# Residue replacements in a nanobody against a Burkholderiales dehydrogenase

The target is a Burkholderiales dehydrogenase, possibly a single domain of it: MTTAIPRTPQAFNAASASAEEAAVCEPIEQYFRGHANDDVAFMRQAFLPTAHIESMREGVFTSWPRETYGERFKGTPAADEATRRRTIDWIDVHGNAACAKITLVHGATTFTDYFVLLKTAEGWKIANKAFHGQPT

Starting nanobody, numbered sequentially rather than by an antibody scheme: QVQLQESGGGLVQPGGSLRLSCIASGRTSSVFLMGWFRQVPGKERTFVSGISLNTGRTYYVNSVKGRFTISRDRAKNTVYLQMNSLKPEDTAVYYCAADSSEDDYIYWGQGTQVTVSS

Computed backbone of the complex, before any changes:
Amino acid sequence: MTTAIPRTPQAFNAASASAEEAAVCEPIEQYFRGHANDDVAFMRQAFLPTAHIESMREGVFTSWPRETYGERFKGTPAADEATRRRTIDWIDVHGNAACAKITLVHGATTFTDYFVLLKTAEGWKIANKAFHGQPT
Amino acid sequence: QVQLQESGGGLVQPGGSLRLSCIASGRTSSVFLMGWFRQVPGKERTFVSGISLNTGRTYYVNSVKGRFTISRDRAKNTVYLQMNSLKPEDTAVYYCAADSSEDDYIYWGQGTQVTVSS
């Protein structure tokens, strides 16, 4: 008996992920490697060249093109990298479009990232990131 | 914590010039981008120009390209915005901003008023 269909994506489980869900994870894992290694090359692999990283911080909109966002990566992993945690919370995939929710526990700040992704000839890529940071 | 102190605003006629300064202090080692936003009353604060503290690359909103130049003095921990050929539509409060990679937090100065009127 089916009385309702959930309106939110199922929590992500890598062991039971569909082939397409696993494929969407690839650019997200590159994004994680970018943070872990503080390495812009992984970010360039993960994001479309046209991607923007956007947020509302204290009522102020910022929109960094991928290139500008990449300026933060200088090859020096954080001193507390071993304690940092990065989780794919859920993925929703339809055809060649997807979205995902990500949690990053980076020391004193926890970030929620929302990705919009597209399937391209070179595989899935992150087309946009919107994020919110809060104290851990 | 990063603290930012702006200076250099004022009243000028159209076509005039101003130079804004922003001195950064505190925990500045994780700041990767410094720059300027501006705000007209009743509207959102919007990006004007930025400079990467890691590479020195500069960024500008289209409406100021060719008129504004951002630069830095690493020894003084200071960023400058040279504003030439000022127009009435450049009238705003200008805020220095510093974006930090450590906490992905953007820090703000107190703002400095720029008024361009005949």

All structures and effects are computed predictions, and none is confirmed by experiment.

## Trial 1: Asp99→Leu

The Asp99→Leu form is predicted to grip the target far less tightly than the parent sequence, meaning the best design so far. In the binder's CDR3 loop, Asp99 forms a salt bridge with target Arg57 and a hydrogen bond with target Trp64. Leucine rests against Trp64 but can make neither polar interaction, which probably explains the loss.

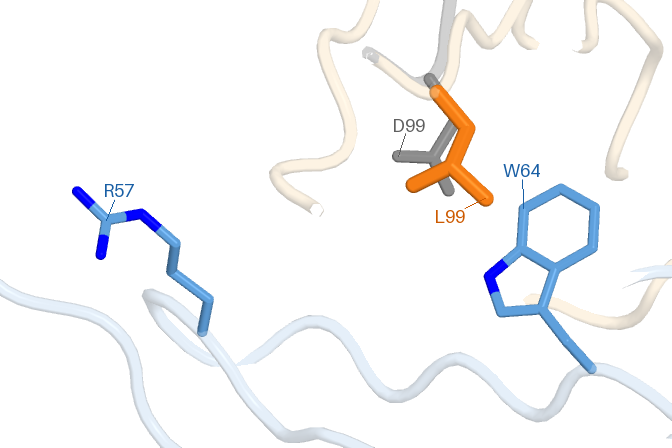
Asp99→Leu with target Arg57 and Trp64, showing the old side chain in gray, the new in orange and target residues in blue. In every panel, a dashed line is a polar contact in that particular model; some don't hold up in repeat predictions, and the text doesn't count them.

## Trial 2: Phe32→Trp + Thr55→His + Ile106→Asp

With Phe32→Trp + Thr55→His + Ile106→Asp, the binder is expected to bind far less tightly. In the parent sequence, Phe32 contacts target Glu71 and Arg72, Thr55 hydrogen-bonds to Glu71, and Ile106 lies against target Arg57. The variant cannot be placed reliably on the target, so its contacts offer no explanation.

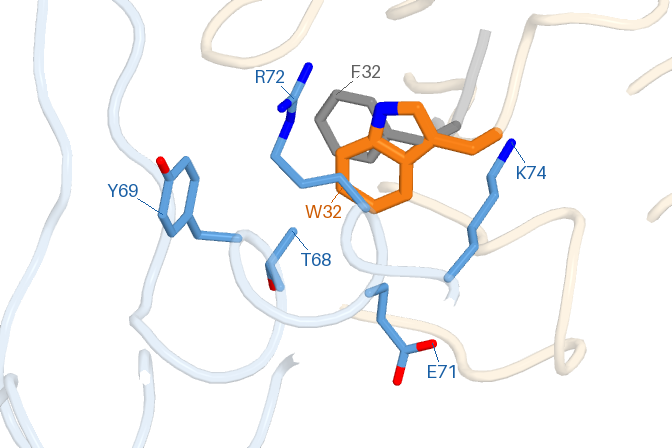
Phe32→Trp with target Thr68, Glu71 and Arg72.

## Trial 3: Tyr105→Arg

For Tyr105→Arg, the prediction is tighter binding. The CDR3 tyrosine touches and hydrogen-bonds to target Glu58, whereas arginine forms a salt bridge with it. A positive charge appears to suit this acidic loop residue better. The replacement enters the parent sequence.

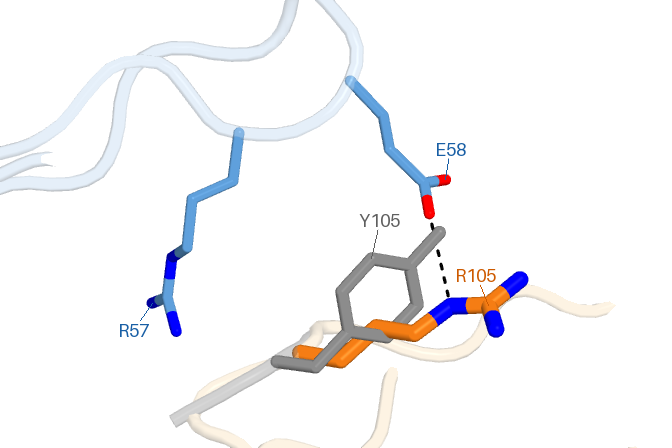
Tyr105→Arg with target Arg57 and Glu58.

## Trial 4: Arg57→Glu

The computed effect of binder Arg57→Glu is to weaken binding greatly. Although close to target Arg44, this CDR2 arginine forms salt bridges with Glu67 and Glu71 on the target helix. Glutamate makes no lasting contact, and trading those bridges for a negative charge near an acidic surface is the likely cost.

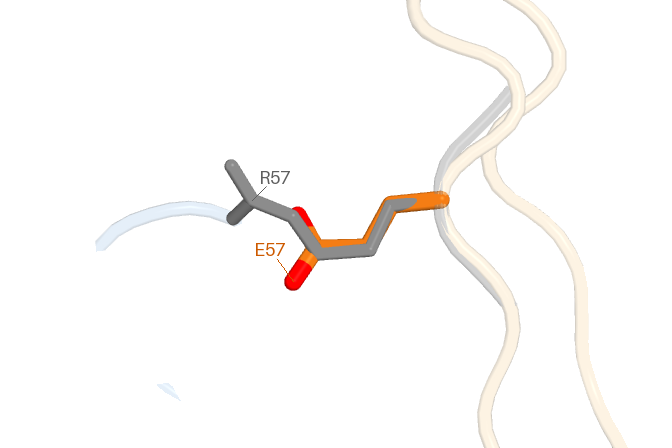
Binder Arg57→Glu, with the old binder overlaid on the new pose and no target residue near enough to draw.

## Trial 5: Phe32→Trp

The Phe32→Trp form is predicted to grip the target more tightly. The larger CDR1 ring keeps the contacts with target Glu71 and Arg72 and also reaches Trp64 and Thr68, while binder Leu33 leaves Thr68. Broader coverage of the helix plausibly accounts for the gain, and tryptophan alone evidently does not explain trial 2. Trp32 is carried forward.

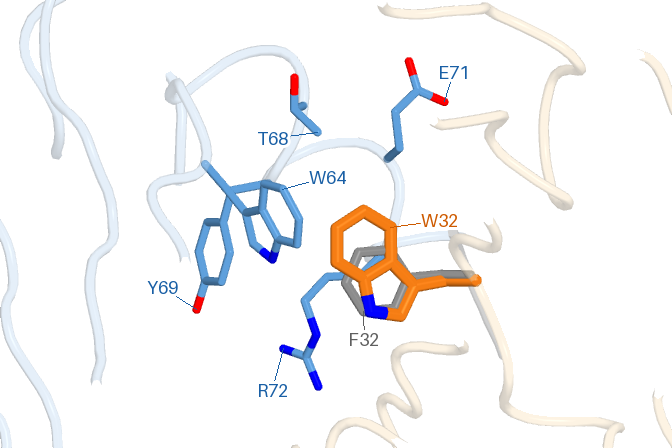
Phe32→Trp with target Trp64, Thr68, Glu71 and Arg72.

## Trial 6: Asp103→Gly

With Asp103→Gly, the binder is expected to bind less tightly. Either residue only grazes target Thr109 and Phe111, so direct contacts do not explain the result. Glycine may loosen CDR3: nearby residues gain contacts, while binder framework residues Phe37, Arg45 and Phe47 part from target Thr62, Val60 and Trp64, respectively.

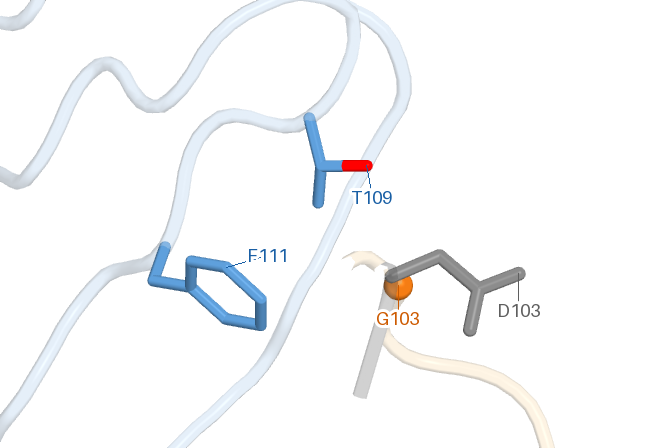
Asp103→Gly with target Thr109 and Phe111.

## Trial 7: Asp99→Gly

For Asp99→Gly, the prediction is much looser binding. Glycine gives up the salt bridge to target Arg57 and the hydrogen bond to target Trp64, with no stable contact in exchange. As with leucine, the missing carboxylate is the probable cause.

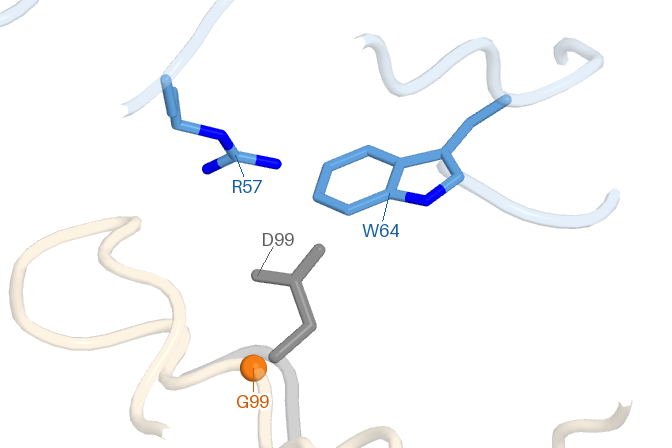
Asp99→Gly with target Arg57 and Trp64.

## Trial 8: Trp32→His

The modelled effect of Trp32→His is to weaken binding sharply. Histidine still meets target Arg72 but no longer reaches Trp64, Thr68 or Glu71. Its smaller, more polar ring seems unable to cover the same surface.

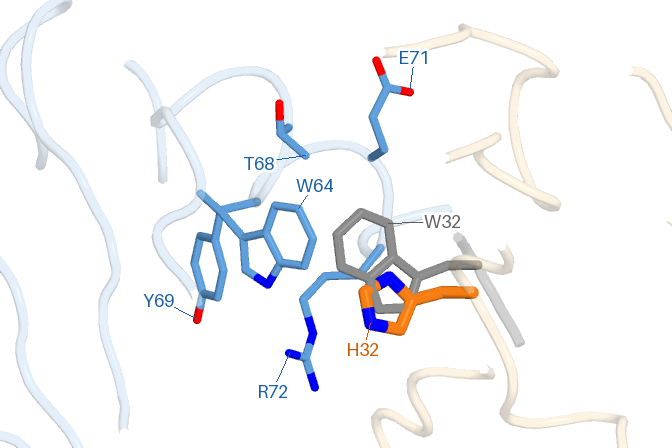
Trp32→His with target Trp64, Thr68, Glu71 and Arg72.

## Trial 9: Ser52→Thr + Tyr59→Phe + Asp99→Asn

The Ser52→Thr + Tyr59→Phe + Asp99→Asn form is predicted to hold the target far less tightly. In CDR2, Thr52 touches target Glu71 without serine's hydrogen bond, and Phe59 preserves the contact with target Thr68. Binder Asn99 reduces the salt bridge with target Arg57 to a hydrogen bond and merely rests against Trp64. These conservative replacements erode polar interactions, although their separate shares are unknown.

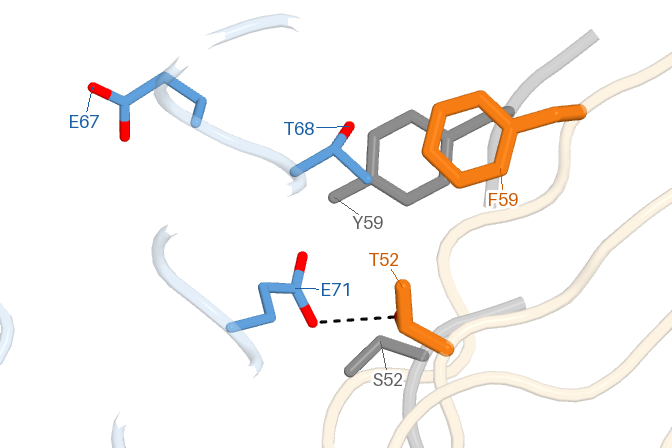
Tyr59→Phe + Ser52→Thr with target Glu67, Thr68 and Glu71.

## Trial 10: Ser52→Asn

With Ser52→Asn, the binder is expected to bind much less tightly. Asparagine retains a hydrogen bond to target Glu71 but loses serine's close packing there, and some framework contacts with target Val60, Thr62 and Trp64 disappear. The site may favor a very small side chain, which would also fit trial 9.

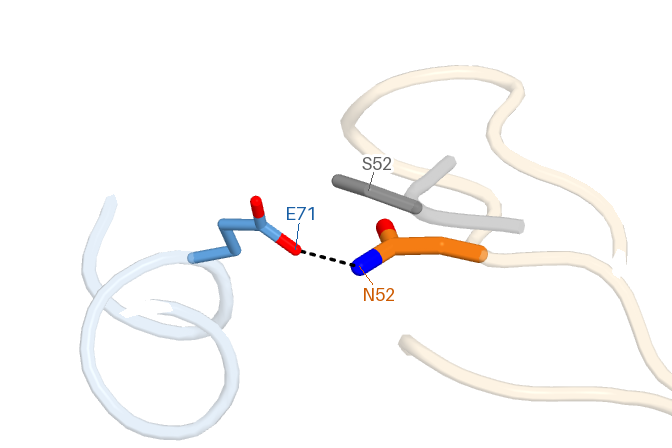
Ser52→Asn with target Glu71.

## Trial 11: Trp32→Ile + Tyr59→His + Asp104→Trp

For Trp32→Ile + Tyr59→His + Asp104→Trp, the prediction is far looser binding. Binder Ile32 touches target Arg72 and Lys74 but misses Trp64, Thr68 and Glu71, and binder His59 exchanges packing against Thr68 for a hydrogen bond. In CDR3, Trp104 adds contact with target Arg57 and Gly133 but forfeits aspartate's salt bridge to Arg72. Losing Trp32 probably contributes, given trial 8, but is not isolated here.

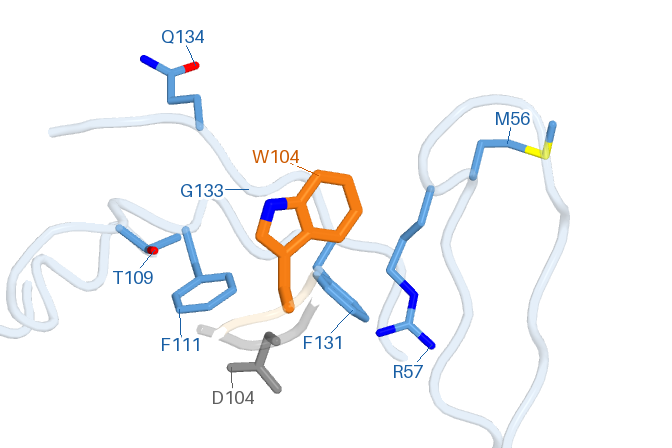
Asp104→Trp with target Arg57, Phe111, Phe131 and Gly133.

## Trial 12: Trp32→Asp + Asn54→Tyr + Tyr59→Ala

The computed effect of Trp32→Asp + Asn54→Tyr + Tyr59→Ala is to weaken binding greatly. On the binder, Asp32 trades broad packing for a salt bridge with target Arg72, Tyr54 bonds to the backbone of target Lys74 instead of Glu71, and Ala59 meets target Glu67 instead of Thr68. The binder also shifts, and its Ser52 loses the hydrogen bond to Glu71. The new interactions apparently cannot offset the combined disruption.

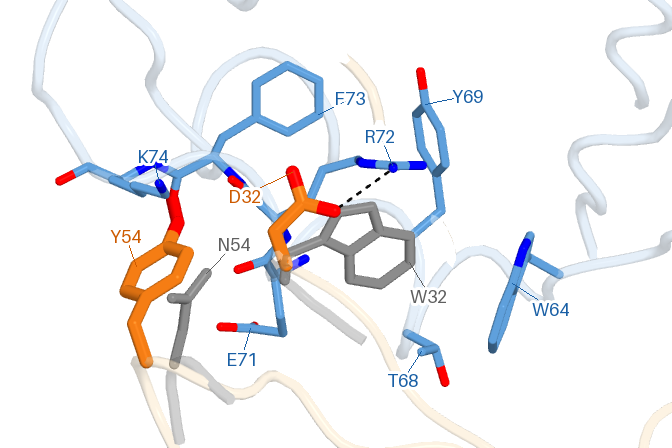
Trp32→Asp + Asn54→Tyr with target Trp64, Glu71, Arg72, Phe73 and Lys74.

## Trial 13: Tyr59→Gly

The Tyr59→Gly form is predicted to grip the target less tightly. Tyrosine lies against target Thr68, whereas glycine has no persistent partner. Other contacts are unchanged, suggesting that the ring itself supplies useful packing.

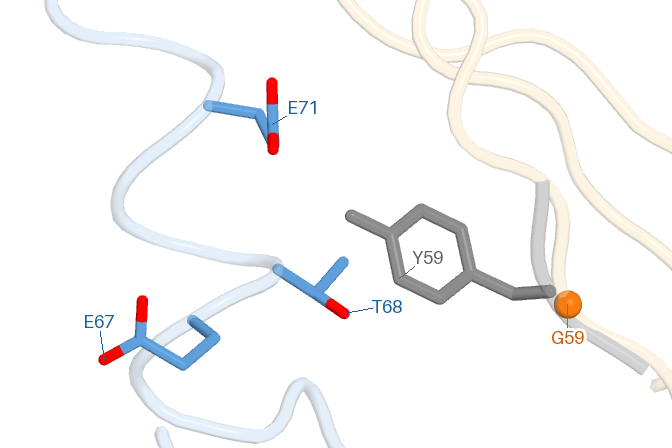
Tyr59→Gly with target Glu67, Thr68 and Glu71.

## Trial 14: Thr55→Ser + Ser101→Thr + Asp103→Gly

With Thr55→Ser + Ser101→Thr + Asp103→Gly, the binder is expected to bind more tightly. On the binder, Ser55 keeps only the hydrogen bond to target Glu71, Thr101 stays against target Arg72 without the earlier backbone hydrogen bond, and Gly103 remains peripheral. Binder Asn54 gains contact with target Lys74, while binder Arg57 loses its salt bridge to Glu71. These contacts do not readily explain the gain, and Asp103→Gly alone is unfavorable in trial 6. All three replacements enter the parent sequence.

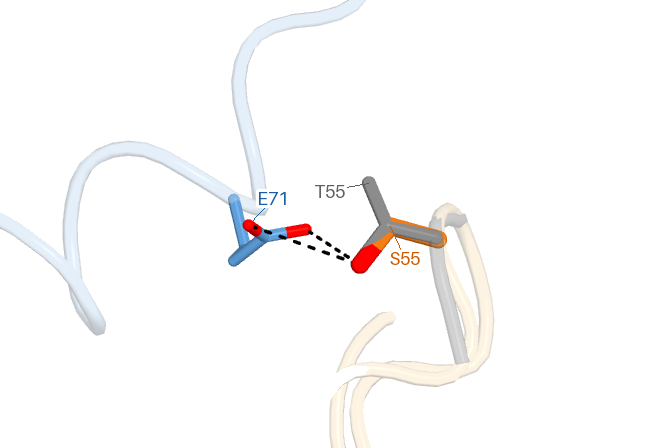
Thr55→Ser with target Glu71.

## Trial 15: Arg57→Glu + Thr101→Ile + Ile106→Val

For Arg57→Glu + Thr101→Ile + Ile106→Val, predicted binding is about that of the parent sequence, which is retained. Binder Arg57 now only skims target Glu67 and Glu71, so reversing its charge may cost less than in trial 4. Binder Ile101 swaps packing against target Arg72 for a backbone hydrogen bond, and binder Val106 scarcely reaches target Arg57. Binder Asp104 loses interactions with target Arg57, Arg72 and Phe111, perhaps balanced by gains such as a salt bridge from binder Glu102 to target Arg84.

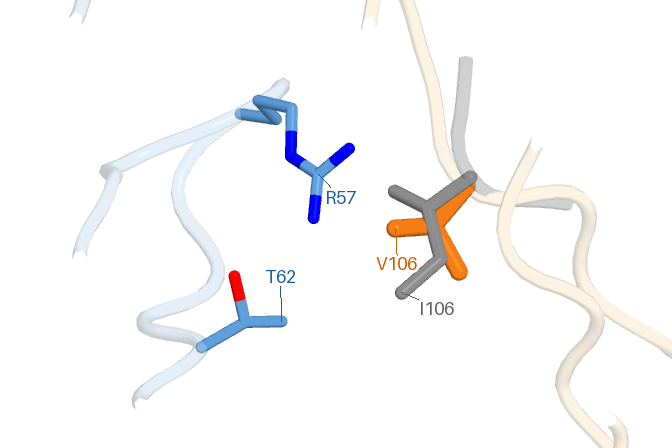
Ile106→Val with target Arg57 and Thr62.

## Final design: Phe32→Trp + Thr55→Ser + Ser101→Thr + Asp103→Gly + Tyr105→Arg

The best design, from trial 14, is predicted to bind far more tightly than the starting nanobody and has a confidently modelled interface: QVQLQESGGGLVQPGGSLRLSCIASGRTSSVWLMGWFRQVPGKERTFVSGISLNSGRTYYVNSVKGRFTISRDRAKNTVYLQMNSLKPEDTAVYYCAADSTEGDRIYWGQGTQVTVSS

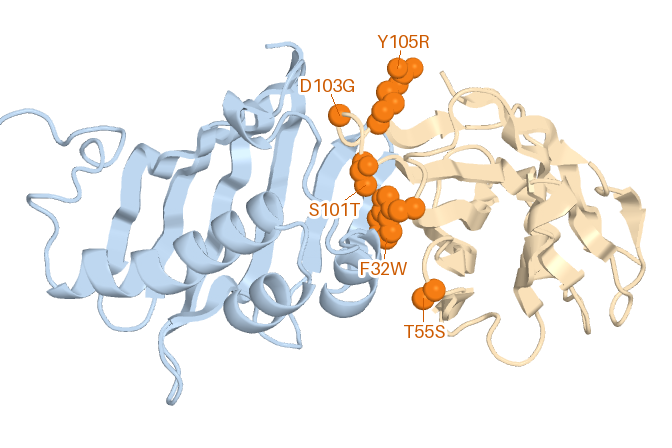
The final complex, with the target in pale blue, the binder in pale orange and side chains that differ from the start as orange spheres.

Against the target helix bearing Thr68, Glu71 and Arg72, the predictions favor a large aromatic side chain at binder position 32, with tryptophan the best tried. They also favor a ring at 59 and small hydrogen-bond donors at 52 and 55, facing Glu71. In CDR3 they favor complementary charges: Asp99 for target Arg57, with a hydrogen bond to target Trp64, and Arg105 for target Glu58. Binder Asp104 and Ile106 add contacts, and framework Phe37, Arg45, Phe47 and Trp108 cover the target strand from Val60 to Trp64, although none of these is tested alone.

The predictions disfavor removing the carboxylate at binder position 99, shrinking 32, enlarging 52, stripping the side chain from 59, and making 57 acidic while it pairs with the helix glutamates. Ser55, Thr101 and Gly103 are supported only as a set.